Researcher: The target is the quinol monooxygenase YgiN from Pseudomonadota: MIVRTACLEGTVKPEDIDRFDAFIASEVVPLMKRFPGVRSVRVMRAQAVEDNGPMLHMTFESVYDTVDAMDHAFAHPVRQMLKRKMAEAMPLFEGRLFHITQKLLADEPVLATPELRGTDGSQES

The starting binder is an antibody Fv: VH: QVQLQQSGPRLVRPSQTLSLTCAISGDSVSHFIHKWNWIRQSPSRGLEWLGYTRLLYPWLNDYAVSVKSRITVNPDTSRNQFTLQLNSVTPEDTALYYCARDLALFIFEYWGQGTLVTVSS VL: QSALTQPASVSGSPGQSITISCTGTSSDIGFLDLVSWYQQHPDKAPKVLLYYDDERASGVSSRFSGSKSGNTASLTISGLQAEDQADYHCSSLTDDDLLVFGGGTKLTVL

In silico complex, binder last:
């Protein structure tokens, strides 16, 4: 499987973060879900950047079966619509956008331990 | 419960400005997610999206190409309402005007009651 | 002129199923899953029935269903009732961020 990740490296002013997040959730995520052949989408805002890493503000992940499936999806007109929607919010963002295409090496669910009810020690996950 | 209540004149003369108001209850015009739209309806053109405003940077507006040179949609946060201004009207602007809130991607879940505006001498 | 083509009128009897078509192009109806359907009773505002081609809005009866084949979307009303007598409008978002509507269909329940 292939993961295409868009990275916003930079900042949004603290007073603008909530409206930027709301725009992404209401305008961008619905379009990401509509790329042909996309398996899943995930959008995450960085809570902290550690170890003097790059100042990533937000990442946008889309999963495809193969590079060919991804290339087919990226030829669809929905890509230009997504770009136009992102452009509407970009005045709130200072920085750059770049992309990474990644090979998914592992995606292993962790089986949840049965929840213990009653006295002590309830466990989830 | 979200409700949209429209007001404004029903008769406007050619070359004047059409001005309509949509008052919001049960929501805020400043809500980050919502777009506040105007849509009109006539026998010859059916339903026609005109434009919206939303809180983004600071207010983002978008308008239909057919009216873009003549239209303004303005929020009024103190009264929790938004307005349509359409300049230089002609008899072709005679229509039933609606305000609406969208759900997402131009899905209009809440509508005002409509205002029939006649443009004539 | 409306960008999407709907029949001007359709009719049916109580209890029957009827279908209203909405035809466009690969740049609108055929672009994505962005067709919506609205019901409009006389002297009332439109009310959204379906969006994303086939998803029912909150509180809409399962008698209303949507489908699409190529560049034609369809609204089907099963178990037709007198209260279903109304105008029905389709809409689609286009591949260049424009919203287009059909001309509307008057449904008569006989």
């Amino acid at each position: 499987m292939i993961v295409r990740t868009a990275c916003l490296e930079g900042t949004v002013k603290p007073e603008d973060i909530d409206r930027f997040d709301a725009f992404i959730a209401s305008e961008v995520v619905p379009l990401m879900k509509r790329f042909p052949g996309v398996r899943s989408v995930r959008v995450m805002r960085a809570q902290a950047v550690e170890d003097n890493g790059p100042m990533l503000h937000m990442t946008f992940e889309s999963v495809y079966d193969t590079v060919d499936a991804m290339d087919h999806a990226f030829a669809h007109p929905v890509r230009q619509m997504l770009k136009r929607k992102m452009a509407e919010a970009m005045p709130l963002f200072e920085g750059r956008l770049f992309h990474i295409t990644q090979k998914l090496l592992a995606d292993e669910p962790v089986l949840a331990t049965p929840e213990l009810r009653g006295t002590d020690g309830s466990q989830e996950s | 419960q979200v409700q949209l209540q429209q007001s404004g004149p029903r008769l406007v003369r050619p070359s004047q400005t059409l001005s309509l108001t949509c008052a919001i209850s049960g929501d805020s015009v400043s809500h980050f997610i919502h777009k506040w739209n105007w849509i009109r309806q006539s026998p010859s053109r059916g339903l026609e999206w005109l434009g919206y405003t939303r809180l983004l940077y600071p207010w983002l507006n978008d308008y239909a190409v057919s009216v873009k040179s003549r239209i303004t949609v303005n929020p009024d946060t103190s009264r929790n309402q938004f307005t349509l201004q359409l300049n230089s009207v002609t008899p072709e602007d005679t229509a039933l005007y609606y305000c609406a809130r969208d759900l997402a991607l131009f899905i209009f879940e809440y509508w005002g009651q409509g205002t029939l505006v006649t443009v004539s001498s | 002129q409306s960008a999407l083509t709907q029949p001007a009128s359709v009719s049916g009897s109580p209890g029957q199923s009827i279908t209203i078509s909405c035809t466009g192009t690969s740049s609108d109806i055929g672009f994505l899953d962005l067709v919506s359907w609205y019901q409009q009773h006389p002297d009332k505002a439109p009310k959204v029935l379906l969006y994303y081609d086939d998803e029912r809005a909150s509180g809409v009866s399962s008698r209303f269903s949507g489908s699409k084949s190529g560049n034609t979307a369809s609204l089907t009303i099963s178990g037709l009732q007198a209260e279903d007598q109304a105008d029905y409008h389709c809409s689609s978002l286009t591949d260049d961020d424009l919203l287009v509507f059909g001309g509307g269909t008057k449904l008569t329940v006989l």

Where does it sit?

Modeller: On a mostly helical surface, where hydrophobic F23, L31, M81 and L92 lie among charged residues such as E27, R34, R84 and E88. Target residues have no prefix, while H: and L: mark the binder's heavy and light chains, each numbered sequentially. All structures and binding effects here are inferred by computation, not observed.

Researcher: Evaluate L:F31R with L:L93D: better binder, worse, or equivalent?

Modeller: A far worse binder, by prediction. In CDR-L1, the L:F31 ring lies against H76, P77, V78 and M81. Arginine keeps only the P77 packing and the backbone hydrogen bond to H76. In CDR-L3, aspartate largely gives up leucine's contact with M81. Both mutations put charge against a mostly nonpolar patch, which probably explains the loss. The starting design remains the baseline.

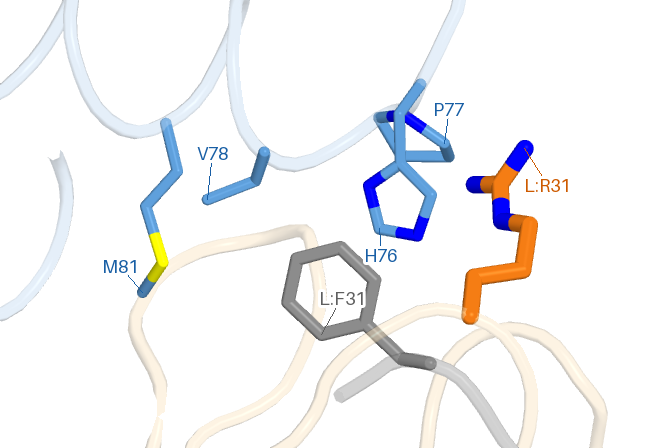
L:F31R beside target H76, P77, V78 and M81, with the old side chain gray, the new one orange and target residues blue. In every panel, a dashed line is a polar contact in that particular model; the text follows the consensus of the predictions, so the two can differ.

Researcher: Classify the effect of H:I33N with L:D95E on affinity: enhancing, neutral, or detrimental?

Modeller: Enhancing, in the model, so both enter the baseline. H:33 only grazes A22 and S26 either way, and the longer glutamate at L:95 keeps aspartate's P77 packing and backbone hydrogen bond to R84. H:K35 gains packing against E27, but the contacts offer little explanation.

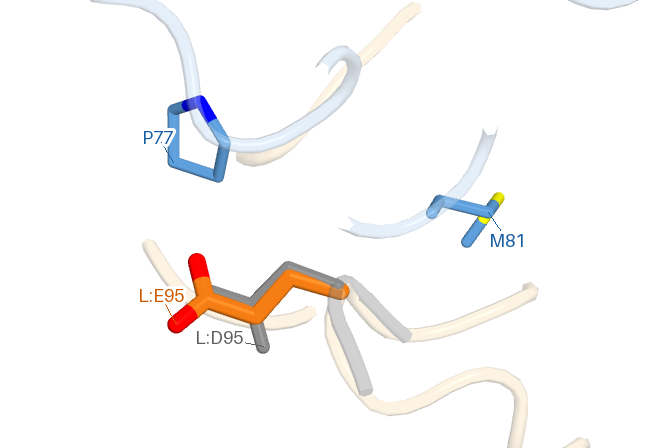
L:D95E with target P77 and M81.

Researcher: Does the variant with H:P58K, L:L32D, L:L34F and L:Y52K show enhanced affinity over that baseline?

Modeller: No, predicted affinity is greatly diminished, and the binder cannot be placed reliably. Previously L:L32 rests against R34, H76 and V78, and L:Y52 against R34, while H:P58 skims R19 and L:L34 skims R34. Aspartate may spoil the packing and lysine may repel R34, but neither is tested alone.

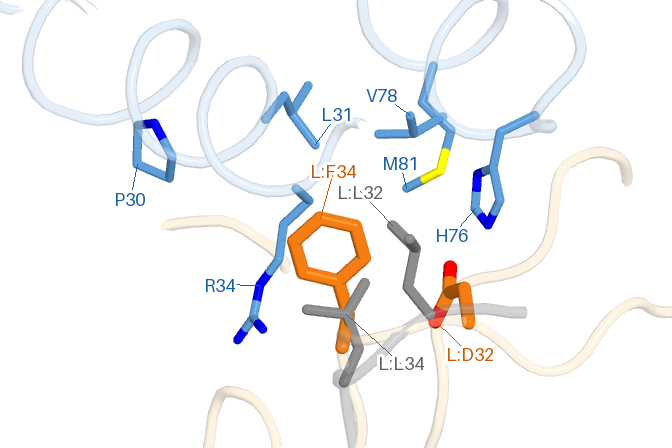
L:L32D and L:L34F with target P30, L31, R34, H76, V78 and M81.

Researcher: Does combining H:H31T, H:R54F, H:L60K and L:F31D retain, exceed, or fall short of the baseline's binding?

Modeller: It is predicted to fall short. Phenylalanine at H:54 still meets F23 but cannot replace arginine's salt bridge to E27 or hydrogen bond to S26. Aspartate at L:31 holds H76 while losing P77, V78 and M81. These losses seem the likelier causes, since H:60 stays against E88 and H:31 has no lasting contact either way.

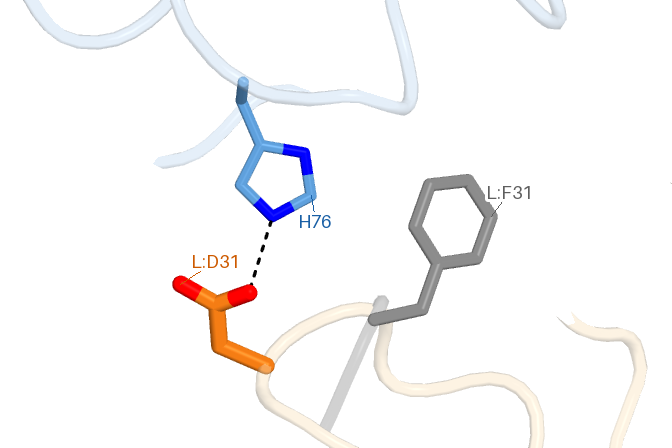
L:F31D near target H76, with the old binder laid onto the new pose.

Researcher: Do H:L60K and L:L34F together make a better, worse, or equivalent binder?

Modeller: A worse one, as modelled. Lysine adds a salt bridge to the existing E88 contact, and phenylalanine reaches L31 and R34 where leucine hardly touches. Elsewhere, H:K35 loses its packing with E27 and H:R54 with F23. The local gains look attractive, so the contacts don't clearly explain this round.

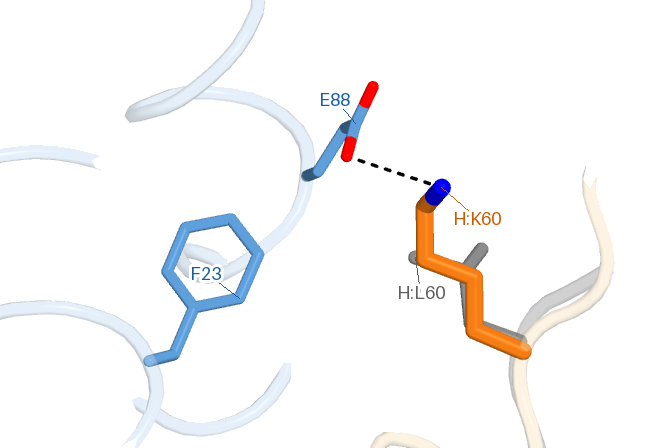
H:L60K with target F23 and E88.

Researcher: Is H:F32D with H:K35Y enhancing, neutral, or detrimental?

Modeller: Strongly detrimental to computed affinity, leaving no dependable pose. In the baseline's CDR-H1, H:F32 covers D18, R19 and A22, and H:K35 forms a salt bridge with E27. Losing an aromatic surface and a complementary charge together plausibly unseats this loop.

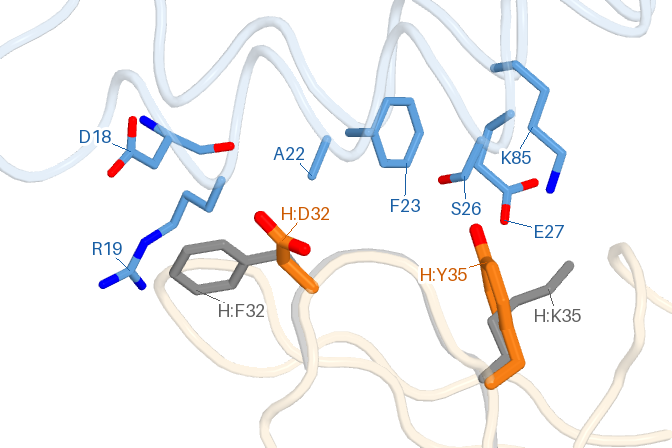
H:K35Y and H:F32D laid onto the earlier design's pose, near target D18, R19, A22, E27 and K85.

Researcher: Does H:R54H with L:F31L show enhanced affinity?

Modeller: No, it is expected to be much diminished. The shorter, mostly neutral histidine loses arginine's contacts with F23, S26 and E27, and nearby H:L56 comes off F23 and L92. Leucine at L:31 keeps the H76 backbone hydrogen bond but packs only against P77. Hydrophobicity alone may not replace the ring there, though the two mutations' effects can't be separated.

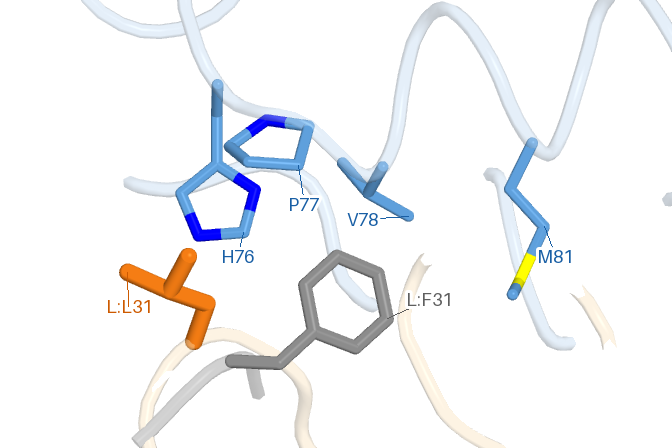
L:F31L with target H76, P77, V78 and M81.

Researcher: Determine whether H:L56Q, H:Y57R, H:L105Y and L:E95Y together retain, exceed, or fall short of the baseline's binding.

Modeller: They fall far short in the prediction. H:L56 and H:Y57 give up packing across F23, P91 and L92 for polar links, glutamine to the E88 backbone and arginine to D16. Tyrosine at H:105 adds E27 and M81 to leucine's P30 and L31, while L:95 keeps its contacts. Uncovering the hydrophobic patch under CDR-H2 may outweigh any gain.

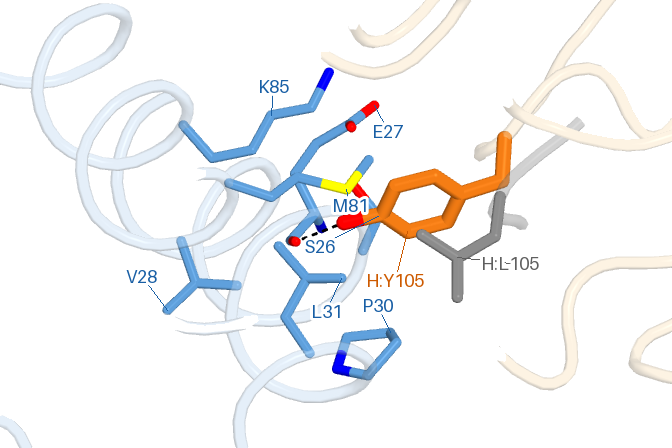
H:L105Y among target E27, P30, L31, M81 and their neighbours.

Researcher: Evaluate H:R54L with L:T94M: better, worse, or equivalent?

Modeller: Far worse in modelled binding, with no trustworthy placement. L:T94 only brushes M81 beforehand, so suspicion falls on H:54. Like phenylalanine and histidine, leucine cannot offer E27 a long, positively charged partner.

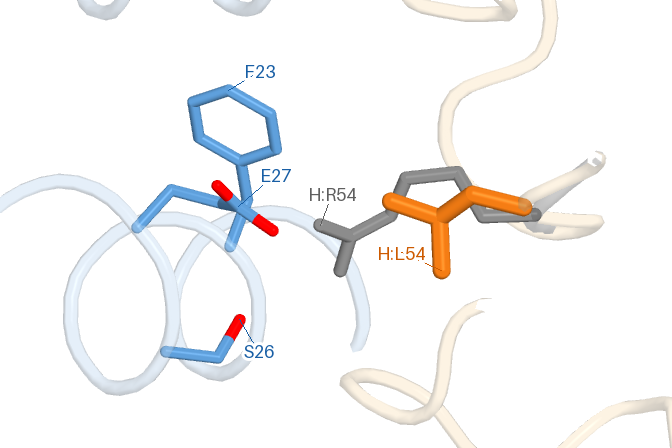
H:R54L laid onto the earlier design's pose, with target F23, S26 and E27.

Researcher: How would you classify L:Y52E with L:T94F?

Modeller: Detrimental to predicted affinity. Glutamate might seem a match for R34, yet it loses tyrosine's packing there and merely skims P30 and K33. Phenylalanine at L:94 finds no stable partner, and L:F31 loses its backbone hydrogen bond to H76. An opposite charge nearby doesn't guarantee a salt bridge.

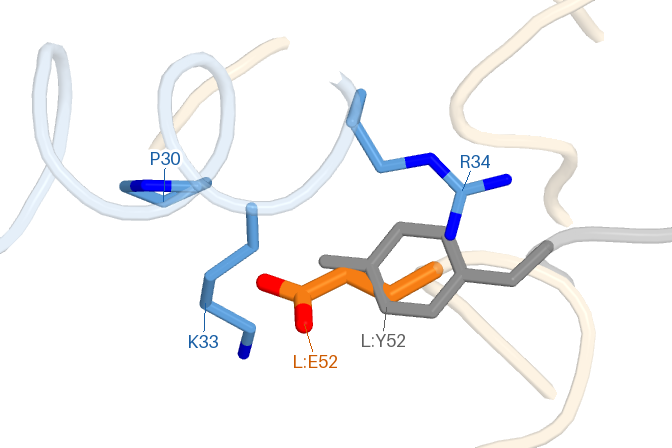
L:Y52E with target P30, K33 and R34.

Researcher: Does H:P58D with L:D33E enhance affinity?

Modeller: No, computed affinity is comparable, and the baseline stays. Glutamate preserves aspartate's packing and salt bridge with R34, suggesting either acid can serve. H:58 goes from a glancing contact with R19 to nothing persistent.

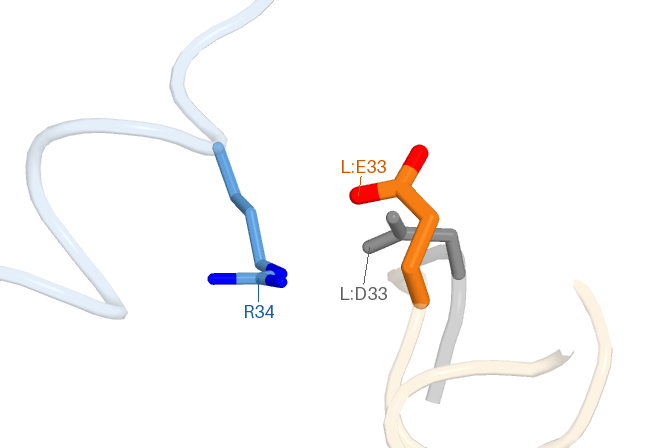
L:D33E with target R34.

Researcher: Do H:H34Y, H:Y57D, H:L105F and L:L98S together retain, exceed, or fall short of the baseline's binding?

Modeller: They are predicted to exceed it, and all four carry forward. In CDR-H3, phenylalanine covers P30 and L31 as leucine does, perhaps more fully. Aspartate at H:57 keeps L92 but loses P91 and tyrosine's hydrogen bond to the E88 backbone. H:34 and L:98 have no regular target contact before or after. No single mutation can take the credit.

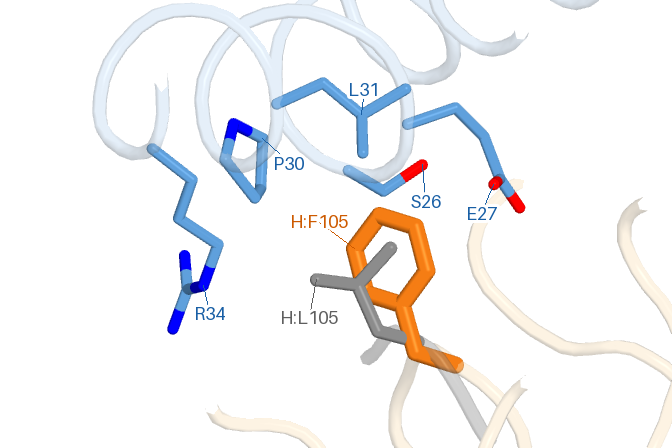
H:L105F with target S26, E27, P30, L31 and R34.

Researcher: Evaluate the reversions H:N33I and H:F105L together: better, worse, or equivalent?

Modeller: A worse binder, by prediction. Leucine keeps P30 but now loses L31, while H:33 still only grazes A22 and S26. That fits a benefit from the larger ring, though asparagine could contribute too.

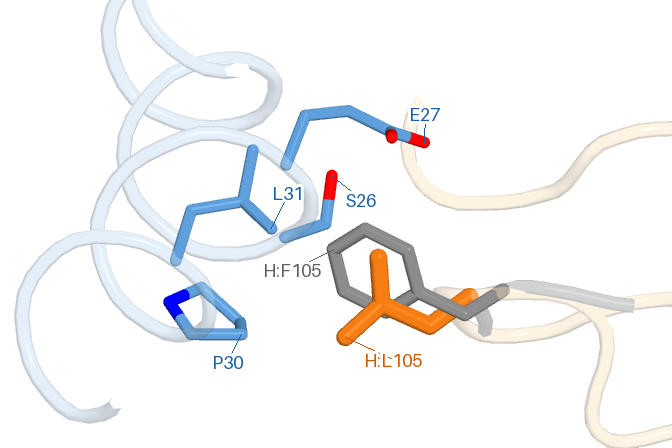
H:F105L with target S26, E27, P30 and L31.

Researcher: Classify H:D102G with L:L34F: enhancing, neutral, or detrimental?

Modeller: Enhancing, as modelled, and this becomes the baseline. The L:34 ring settles against L31 and R34, where leucine scarcely reaches R34, and L:L32 regains H76. Neither residue at H:102 steadily contacts the target, so glycine may act through loop shape or charge removal. L:L34F also appears in two losing rounds, so any benefit may depend on its companions.

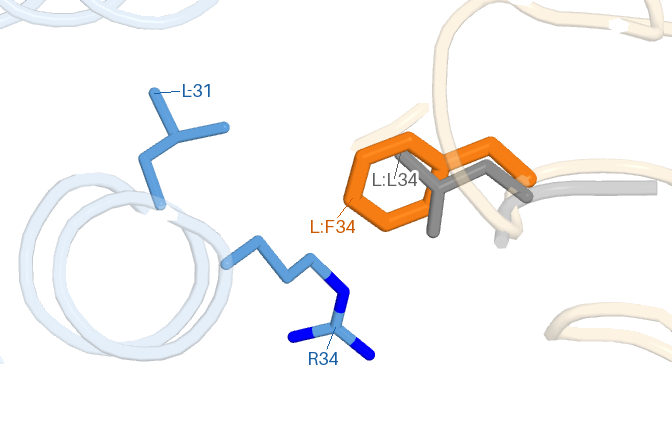
L:L34F with target L31 and R34.

Researcher: Does H:F105I with L:F34Q show enhanced affinity?

Modeller: No, predicted affinity is sharply diminished. H:F105 spans E27, P30 and L31, and L:F34 spans L31 and R34, whereas neither replacement keeps a stable contact. Branched isoleucine and polar glutamine seem poor substitutes for broad rings around L31.

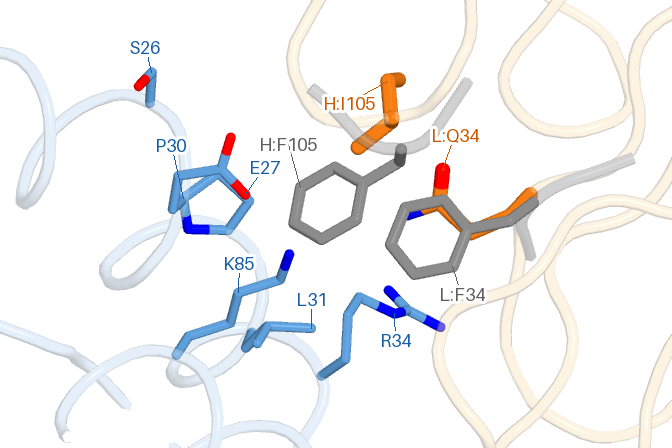
H:F105I and L:F34Q with target S26, E27, P30, L31, R34 and K85.

Researcher: Which design is best overall?

Modeller: The one carrying H:I33N, H:H34Y, H:Y57D, H:D102G, H:L105F, L:L34F, L:D95E and L:L98S. It is predicted to bind far better than the start, with a confidently modelled interface: VH: QVQLQQSGPRLVRPSQTLSLTCAISGDSVSHFNYKWNWIRQSPSRGLEWLGYTRLLDPWLNDYAVSVKSRITVNPDTSRNQFTLQLNSVTPEDTALYYCARGLAFFIFEYWGQGTLVTVSS VL: QSALTQPASVSGSPGQSITISCTGTSSDIGFLDFVSWYQQHPDKAPKVLLYYDDERASGVSSRFSGSKSGNTASLTISGLQAEDQADYHCSSLTEDDSLVFGGGTKLTVL

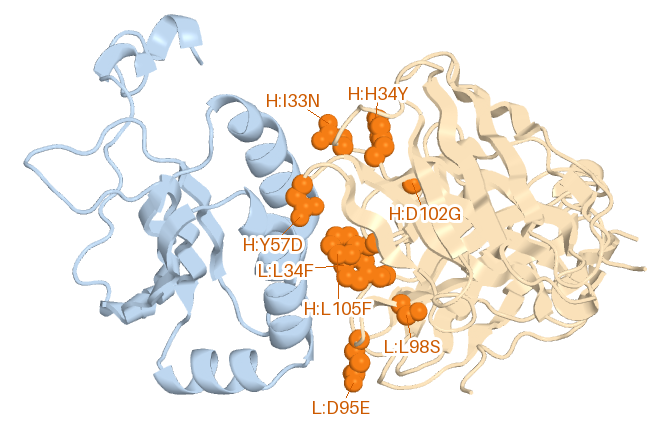
The final complex, with the target pale blue, the binder pale orange and side chains that differ from the start as orange spheres.

Researcher: What does this target want from a binder?

Modeller: The predictions favor hydrophobic cover flanked by matched charges, though every round changes several positions, so individual roles are inferred. They favor phenylalanines at H:105 and L:34 around L31, at L:31 over H76, P77, V78 and M81, and at H:32 beside R19 and A22. Leucines suit H:56 against F23 and L92, L:32 against V78, and L:93 against M81. For charge, they favor H:R54 and H:K35 facing E27, and either acid at L:33 facing R34.

They disfavor replacing H:R54, shrinking those rings, or putting polar or charged side chains at those packing positions. Aspartate at H:57 is tolerated in combination, but a new salt bridge, as from lysine at H:60 or arginine at H:57, is no assurance of better predicted binding.